Client: My target is a BrnT family toxin from Xanthobacter: MGETDDLEWDDGKDAANRVKHGLPLSIAGRLFDGRPRLDRQSIKPPQTELRFETFAAIGEDVLLYIWTWRRGKRRAISLRMAKRSERRAYQEAIGGS

The starting binder is an antibody Fv: VH: QVQLQESGPGLVKPSETLSLTCTVSGFSDDFLIIHWVRQAPGKGLEWLGVIIDNGVTQYNTPFTSRLTISVDTSKNQFSLKLSSVTAADTAVYYCARDEAGALDHWGQGTLVTVSS VL: EIVLTQSPDFQSVTPKEKVTITCRASQSVDEDLHWYQQKPDQSPKLLIKHAELLLSGIPSRFSGSGSGTDFTLTINSLEAEDAATYYCQQSESTPWTFGQGTKLEIK

Modelled complex:
């Protein structure tokens, strides 16, 4: 189990995320450092917990972070590049320019 | 700027072990994800495997019994060992940095010839 | 394993013409498809990531499109320096795979 003050993650999920998406879960905390972001509740499975989606840009790349609340901290589930439609939604949400 | 450089012997005898090192410098990220890719002369690109800097690996299926990828985190050096080589393993070997699924930085490649 | 099939394998082209290279995946790779250029005796160079995102420093005559199984790399006005072999690569699932390559030659 990896963690920082504000974020935790499962080491197996981190390894899977790195192999599948080329991104470590540990950097998800950067999406909450005050940069423009879009937060929303995820409507996808699983049905047994509330999940949240956070979109934010690192450099020119918009990332999607999926997480849940565990013991007062965000628990990282996955981190990937945003898809085309998600990038459009992010841009509309942060400024519509 | 991220730079990758492969090194190792250019000639390996059949049945022996091919051993290469990828040295990574100039990165600013907390973590590295390194892939090995090879290219036989006149042929296309073949993915061999991936390692993350905590040592977790995944190998392409044909290589699972012969391939070992490892990392020395203190030096940002990644190693590839391929055992029981044959002429079919003659190729240029590349290491490359993964960011979000794309290989955005590649080493210059090193040719390894398996001599008969 | 996801097989990527490029078309054409080889094309002889005239400068300033538009070139289109396709990559078809045996199953959906979503938008996790990337394009590389490789010149003789050089390492591959990433041109486009995630189907359509052009890398910094790559000329704007290069563009990419597609999603799912069908992807296209376009060179809008070919220059002599674009003679190279082009590869697509998917990162949707391991093992990662590359297309067989498309070689472009001038003339």
């Amino acid at each position: 189990m990896g963690e920082t003050d504000d974020l935790e993650w499962d080491d197996g999920k981190d390894a899977a995320n790195r192999v599948k998406h080329g991104l470590p879960l540990s950097i998800a905390g950067r999406l909450f450092d005050g940069r423009p972001r879009l937060d929303r509740q995820s409507i996808k499975p699983p049905q047994t917990e509330l999940r949240f989606e956070t979109f934010a840009a690192i450099g020119e790349d918009v990332l999607l972070y999926i997480w849940t609340w565990r013991r007062g901290k965000r628990r990282a589930i996955s981190l990937r590049m945003a898809k085309r439609s998600e990038r459009r939604a992010y841009q509309e949400a942060i400024g519509g320019s | 700027q991220v730079q990758l450089q492969e090194s190792g012997p250019g000639l390996v005898k059949p049945s022996e072990t091919l051993s290469l090192t990828c040295t990574v410098s100039g990165f600013s990220d907390d973590f590295l994800i390194i892939h090995w890719v090879r290219q036989a002369p006149g042929k296309g690109l073949e993915w061999l495997g991936v390692i993350i800097d905590n040592g977790v690996t995944q190998y392409n299926t044909p290589f699972t019994s012969r391939l070992t990828i490892s990392v020395d985190t203190s030096k940002n050096q990644f190693s590839l060992k391929l055992s029981s080589v044959t002429a079919a393993d003659t190729a240029v070997y590349y290491c490359a940095r993964d960011e979000a699924g794309a290989l955005d930085h590649w080493g210059q490649g090193t040719l390894v010839t398996v001599s008969s | 394993e996801i097989v990527l099939t490029q078309s054409p394998d080889f094309q002889s082209v005239t400068p300033k013409e538009k070139v289109t290279i396709t990559c078809r995946a045996s199953q959906s790779v979503d938008e996790d498809l990337h394009w590389y250029q490789q010149k003789p005796d050089q390492s591959p160079k990433l041109l486009i990531k995630h189907a359509e995102l052009l890398l910094s420093g790559i000329p704007s005559r290069f563009s990419g499109s597609g999603s799912g199984t069908d992807f296209t790399l376009t060179i809008n006005s070919l220059e002599a320096e674009d003679a190279a072999t082009y590869y697509c690569q998917q990162s949707e699932s391991t093992p990662w795979t590359f297309g067989q390559g498309t070689k472009l030659e001038i003339k």

How does it sit on the toxin?

Consultant: It has no reliably predicted placement. Every structure and binding outcome here is computed, and none comes from an assay. HC and LC mark the binder's heavy and light chains, each numbered sequentially.

Client: Does changing HC Phe31 to Trp and HC Asp98 to Gln help or harm binding?

Consultant: It is predicted to help greatly. A definite pose emerges, with HC Trp31 against target Pro24 and HC Gln98 against target Gly22, both in one loop. Aromatic rings generally suit proline, but neither change can be credited alone. This mutant becomes the parent sequence.

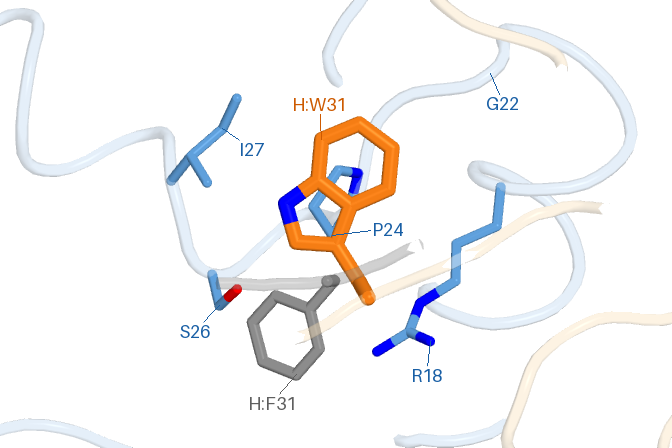
HC Phe31 to Trp near target Gly22 and Pro24, with the old side chain gray, the new one orange and target residues blue. Each close-up shows one of several predicted models, with close polar atoms joined by dashes; the text counts only contacts that most of the models share.

Client: Does HC Ile33 to Leu give stronger binding than the parent sequence?

Consultant: No, predicted binding weakens. Isoleucine meets target Arg18 and Gly22; leucine keeps only Arg18, and HC Ala100 loses its backbone hydrogen bond to target Gly22. Where the side chain branches seems to matter.

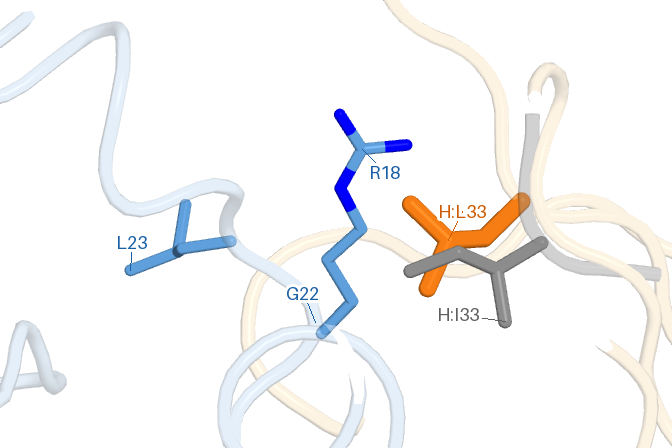
HC Ile33 to Leu near target Arg18 and Gly22.

Client: Summarise the effect of LC Leu53 to Trp.

Consultant: Reduced binding is predicted. Leucine rests against target Arg87, whereas the mutant cannot be placed reliably. The large ring may not fit there.

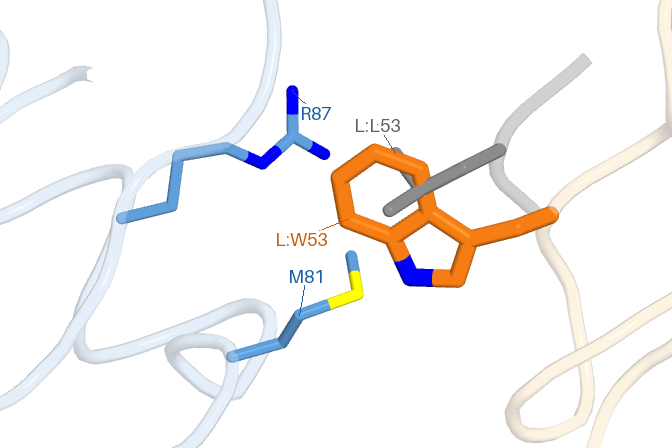
LC Leu53 to Trp beside target Met81 and Arg87.

Client: Tighter or looser after LC Thr94 to Met?

Consultant: Looser, in the model. Both residues merely graze target Val19, so the contacts don't explain the drop.

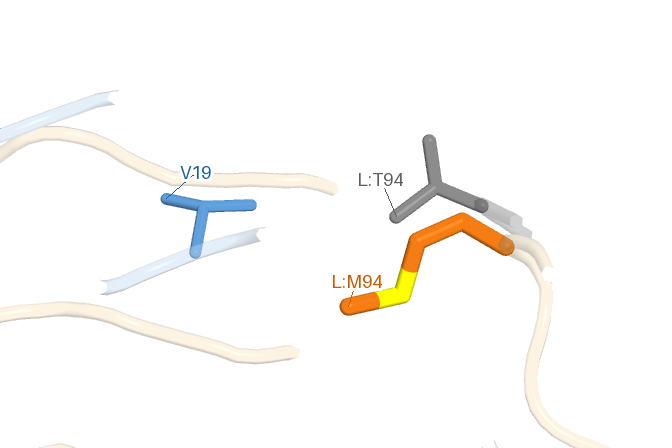
LC Thr94 to Met beside target Val19.

Client: Would you anticipate weaker binding from HC Ala100 to Gly?

Consultant: Yes, weaker binding is expected. The backbone hydrogen bond to target Gly22 survives, but contact with target Leu23 and Met81 goes. New polar contacts elsewhere, with target Val19 and Lys20, apparently cannot replace alanine's methyl group.

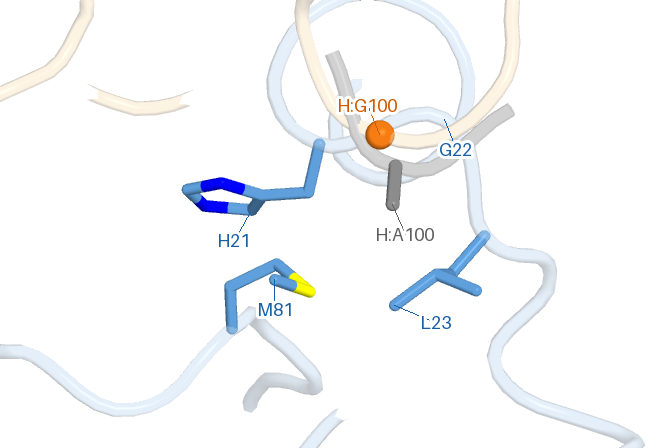
HC Ala100 to Gly among target Gly22, Leu23 and Met81.

Client: Should I prioritize LC Lys49 to Val?

Consultant: No, predicted binding falls sharply. This framework lysine forms a salt bridge with target Asp61. Valine cannot, and the pose becomes uncertain, suggesting that the charge pair anchors the binder.

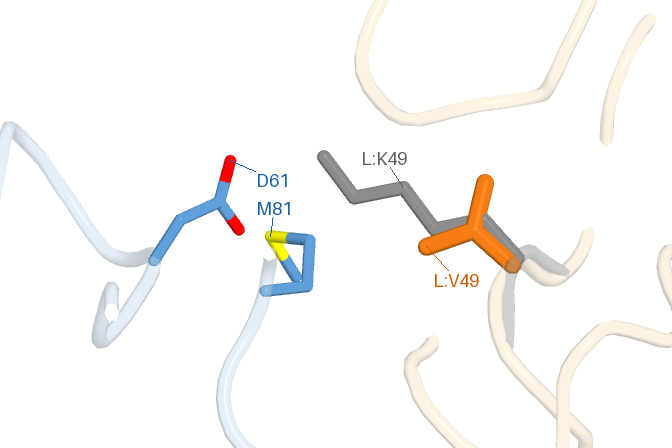
LC Lys49 to Val, laid onto the parent sequence's pose, with target Asp61 and Met81.

Client: Plainly, does HC Glu99 to Asp with LC Asp30 to Gly help or harm?

Consultant: It harms predicted binding. Either acid at HC position 99 only brushes target Gly22, while LC Gly30 gives up aspartate's packing and salt bridge with target Lys83. That loss is the likelier cause, though it isn't isolated, and contacts with target Ile27 and Arg87 appear elsewhere.

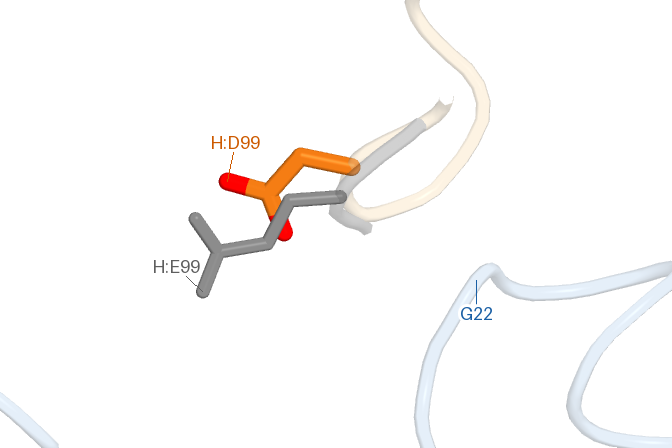
HC Glu99 to Asp beside target Gly22.

Client: Does HC Glu99 to Ile strengthen binding?

Consultant: Yes, stronger binding is predicted. Isoleucine lightly touches target Leu23 as well as Gly22, and LC Glu31 gains a salt bridge with target Arg87. A nonpolar side chain may suit this spot better than an acid, though direct contact is slim. The parent sequence takes this change.

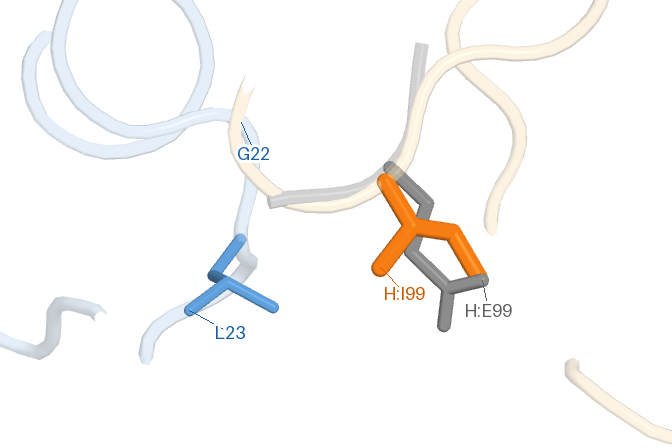
HC Glu99 to Ile beside target Gly22 and Leu23.

Client: What is the consequence of LC Glu52 to Gln?

Consultant: Reduced binding, as modelled. Glutamate forms salt bridges with target Arg84 and Arg87; glutamine only packs and hydrogen-bonds with Arg84. LC Glu31 and LC Gly66 also lose polar links to that arginine. With the shape so similar, the missing charge probably matters.

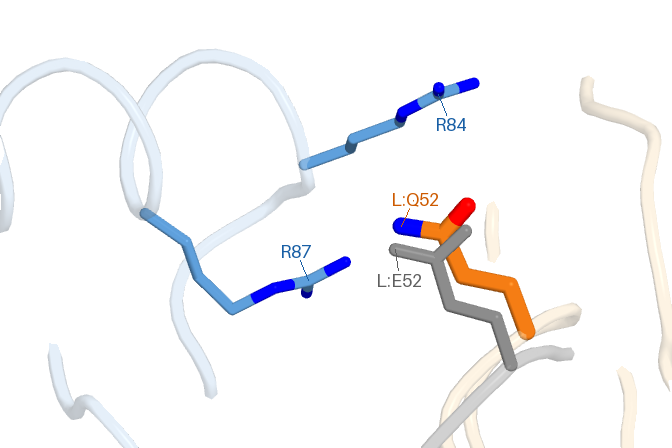
LC Glu52 to Gln with target Arg84 and Arg87.

Client: Tighter or looser with HC Ala100 to Ser?

Consultant: Much looser, by prediction. Serine still meets target Met81 but loses target Leu23 and the backbone bond to Gly22; the bridge from LC Glu31 to target Arg87 also goes. A hydroxyl seems poorly suited to this nonpolar niche.

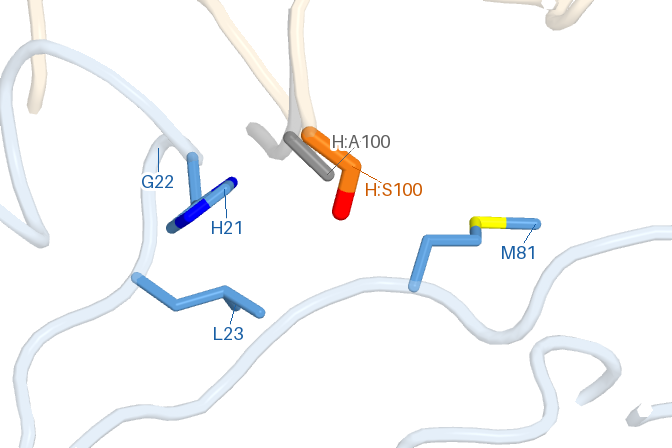
HC Ala100 to Ser among target Gly22, Leu23 and Met81.

Client: Would you expect HC Ile33 to Leu plus LC Glu52 to Thr to bind less well?

Consultant: Yes, far weaker binding is expected. HC Leu33 again misses target Gly22, and LC Thr52 offers just a hydrogen bond to target Arg87 in place of glutamate's salt bridges. Both changes plausibly contribute.

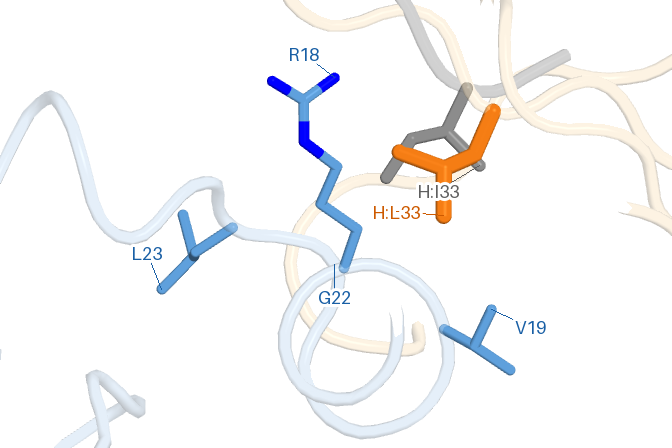
HC Ile33 to Leu with target Arg18, Val19 and Gly22.

Client: Is HC Ile52 to Trp worth prioritizing?

Consultant: No, computed binding drops steeply. Isoleucine lies against Ala15 and Arg18 on a target helix, while the mutant has no dependable pose. Tryptophan is probably too bulky.

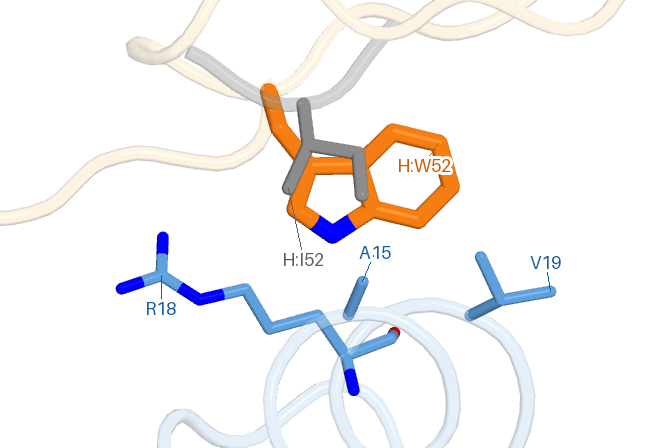
HC Ile52 to Trp near target Ala15 and Arg18.

Client: Does HC Gln98 to Phe help or harm?

Consultant: It helps, the predictions say. Glutamine meets only target Gly22, whereas phenylalanine spreads across target Lys20, His21 and Gly22. HC Gly101 gains a backbone hydrogen bond with target His21, although LC Glu31 loses its bridge to target Arg87. The ring may seat the loops more closely together. This mutant is now the parent sequence.

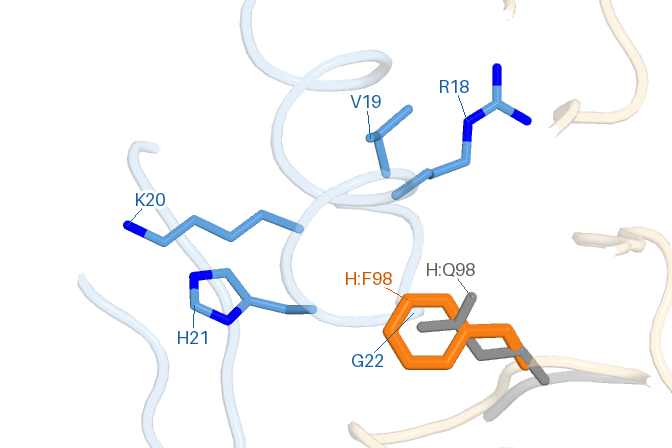
HC Gln98 to Phe alongside target Lys20, His21 and Gly22.

Client: Does HC Ile99 to Leu bring stronger binding?

Consultant: No, predicted binding roughly matches the parent sequence. Both skim target Gly22, with leucine also brushing Leu23. Either nonpolar shape seems acceptable, and isoleucine stays.

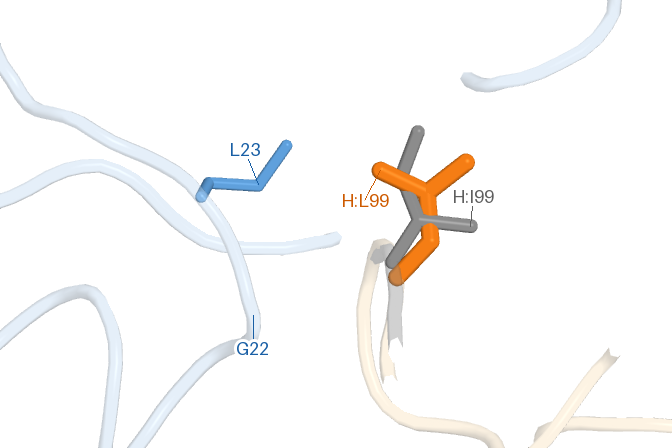
HC Ile99 to Leu beside target Gly22 and Leu23.

Client: Sum up HC Phe98 to Asp.

Consultant: Reduced binding is computed. Aspartate loses target Lys20 and His21 and scarcely reaches Gly22, and the backbone bond from HC Gly101 to target His21 disappears. This supports a role for the ring's broad surface.

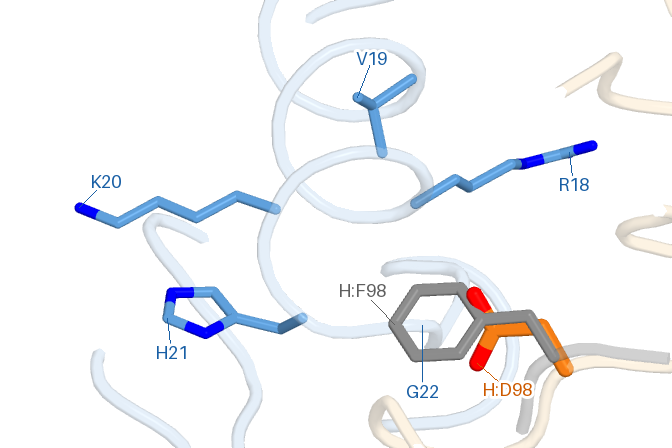
HC Phe98 to Asp alongside target Lys20, His21 and Gly22.

Client: Tighter or looser after HC Trp31 to Tyr?

Consultant: Neither, really, in the model. Tyrosine covers target Pro24 as tryptophan does, so either ring appears to serve. Tryptophan is retained.

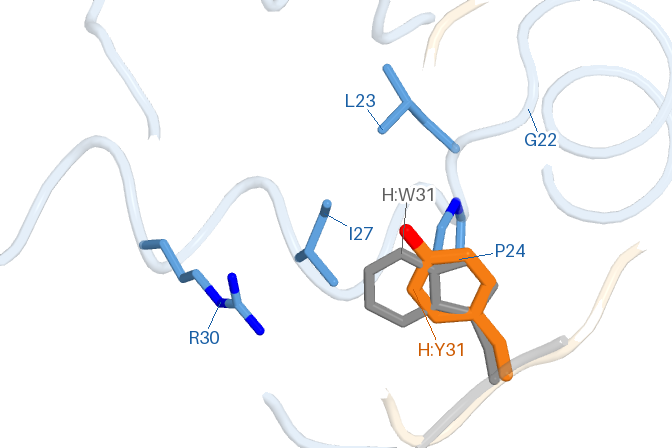
HC Trp31 to Tyr near target Pro24 and Ile27.

Client: Would you anticipate weaker binding with HC Asp29 to Lys?

Consultant: No, comparable binding is expected. Neither residue keeps contact with the target, which may be why reversing the charge is tolerated. HC Ala100 gains a backbone bond to target His21 without evident benefit, and aspartate stays.

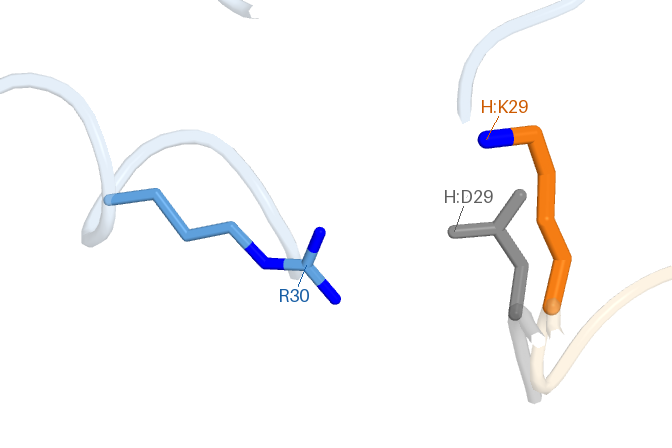
HC Asp29 to Lys with target Arg30.

Client: Should I prioritize HC Ile33 to Leu combined with LC His50 to Leu?

Consultant: No, predicted binding falls a long way. HC Leu33 once more loses target Gly22, while LC Leu50 touches target Met81 just as histidine does. The drop exceeds that of the HC change alone in an earlier parent sequence, hinting that histidine matters, but the contacts don't show why.

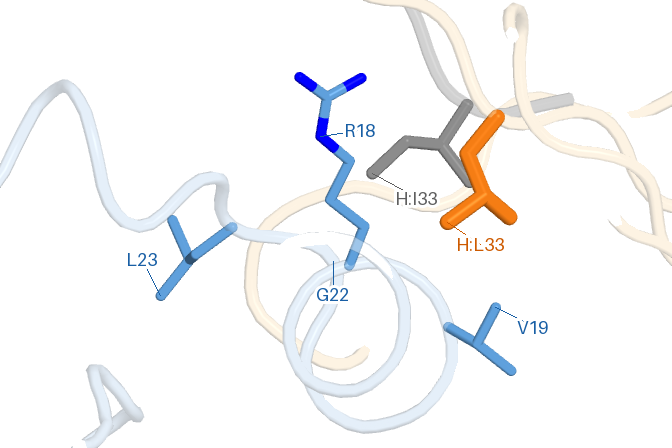
HC Ile33 to Leu with target Arg18, Gly22 and Leu23.

Client: Which design comes out best overall?

Consultant: The one carrying HC Trp31, HC Phe98 and HC Ile99, which has a confident pose and is predicted to bind far better than the start: VH: QVQLQESGPGLVKPSETLSLTCTVSGFSDDWLIIHWVRQAPGKGLEWLGVIIDNGVTQYNTPFTSRLTISVDTSKNQFSLKLSSVTAADTAVYYCARFIAGALDHWGQGTLVTVSS VL: EIVLTQSPDFQSVTPKEKVTITCRASQSVDEDLHWYQQKPDQSPKLLIKHAELLLSGIPSRFSGSGSGTDFTLTINSLEAEDAATYYCQQSESTPWTFGQGTKLEIK

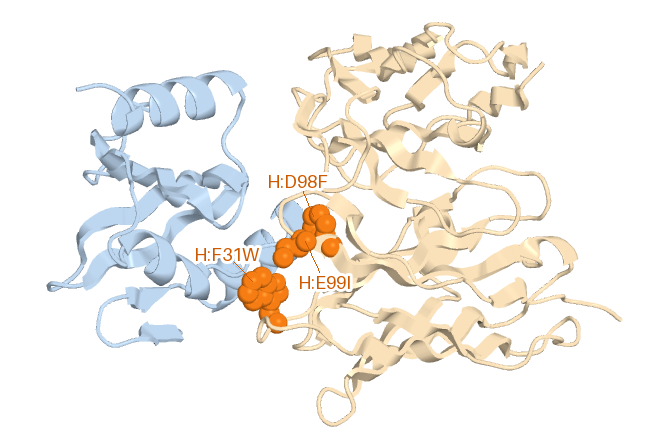
The whole final complex, with the target pale blue, the binder pale orange and side chains that differ from the start as orange spheres.

Client: What does this target want from a binder?

Consultant: Around target Ala15 to Pro24, the predictions favor well-fitted, largely nonpolar side chains: Trp or Tyr at HC 31, Phe at HC 98, Ile or Leu at HC 99, and Ile at HC 33 and HC 52. Small HC Ala100 and HC Gly101 bond to the target's backbone, while HC Asp53 pairs with target Arg18.

On the light chain they favor complementary charges: LC Asp30 for target Lys83, LC Glu52 for target Arg84 and Arg87, and LC Lys49 for target Asp61. LC Glu31 and LC Gly66 hydrogen-bond with target Arg84, and LC His50 and LC Leu53 rest against target Met81 and Arg87, respectively.

They argue against removing those charge pairs, putting Trp at HC 52 or LC 53, or using Leu at HC 33, Asp at HC 98, Met at LC 94, or Gly or Ser at HC 100.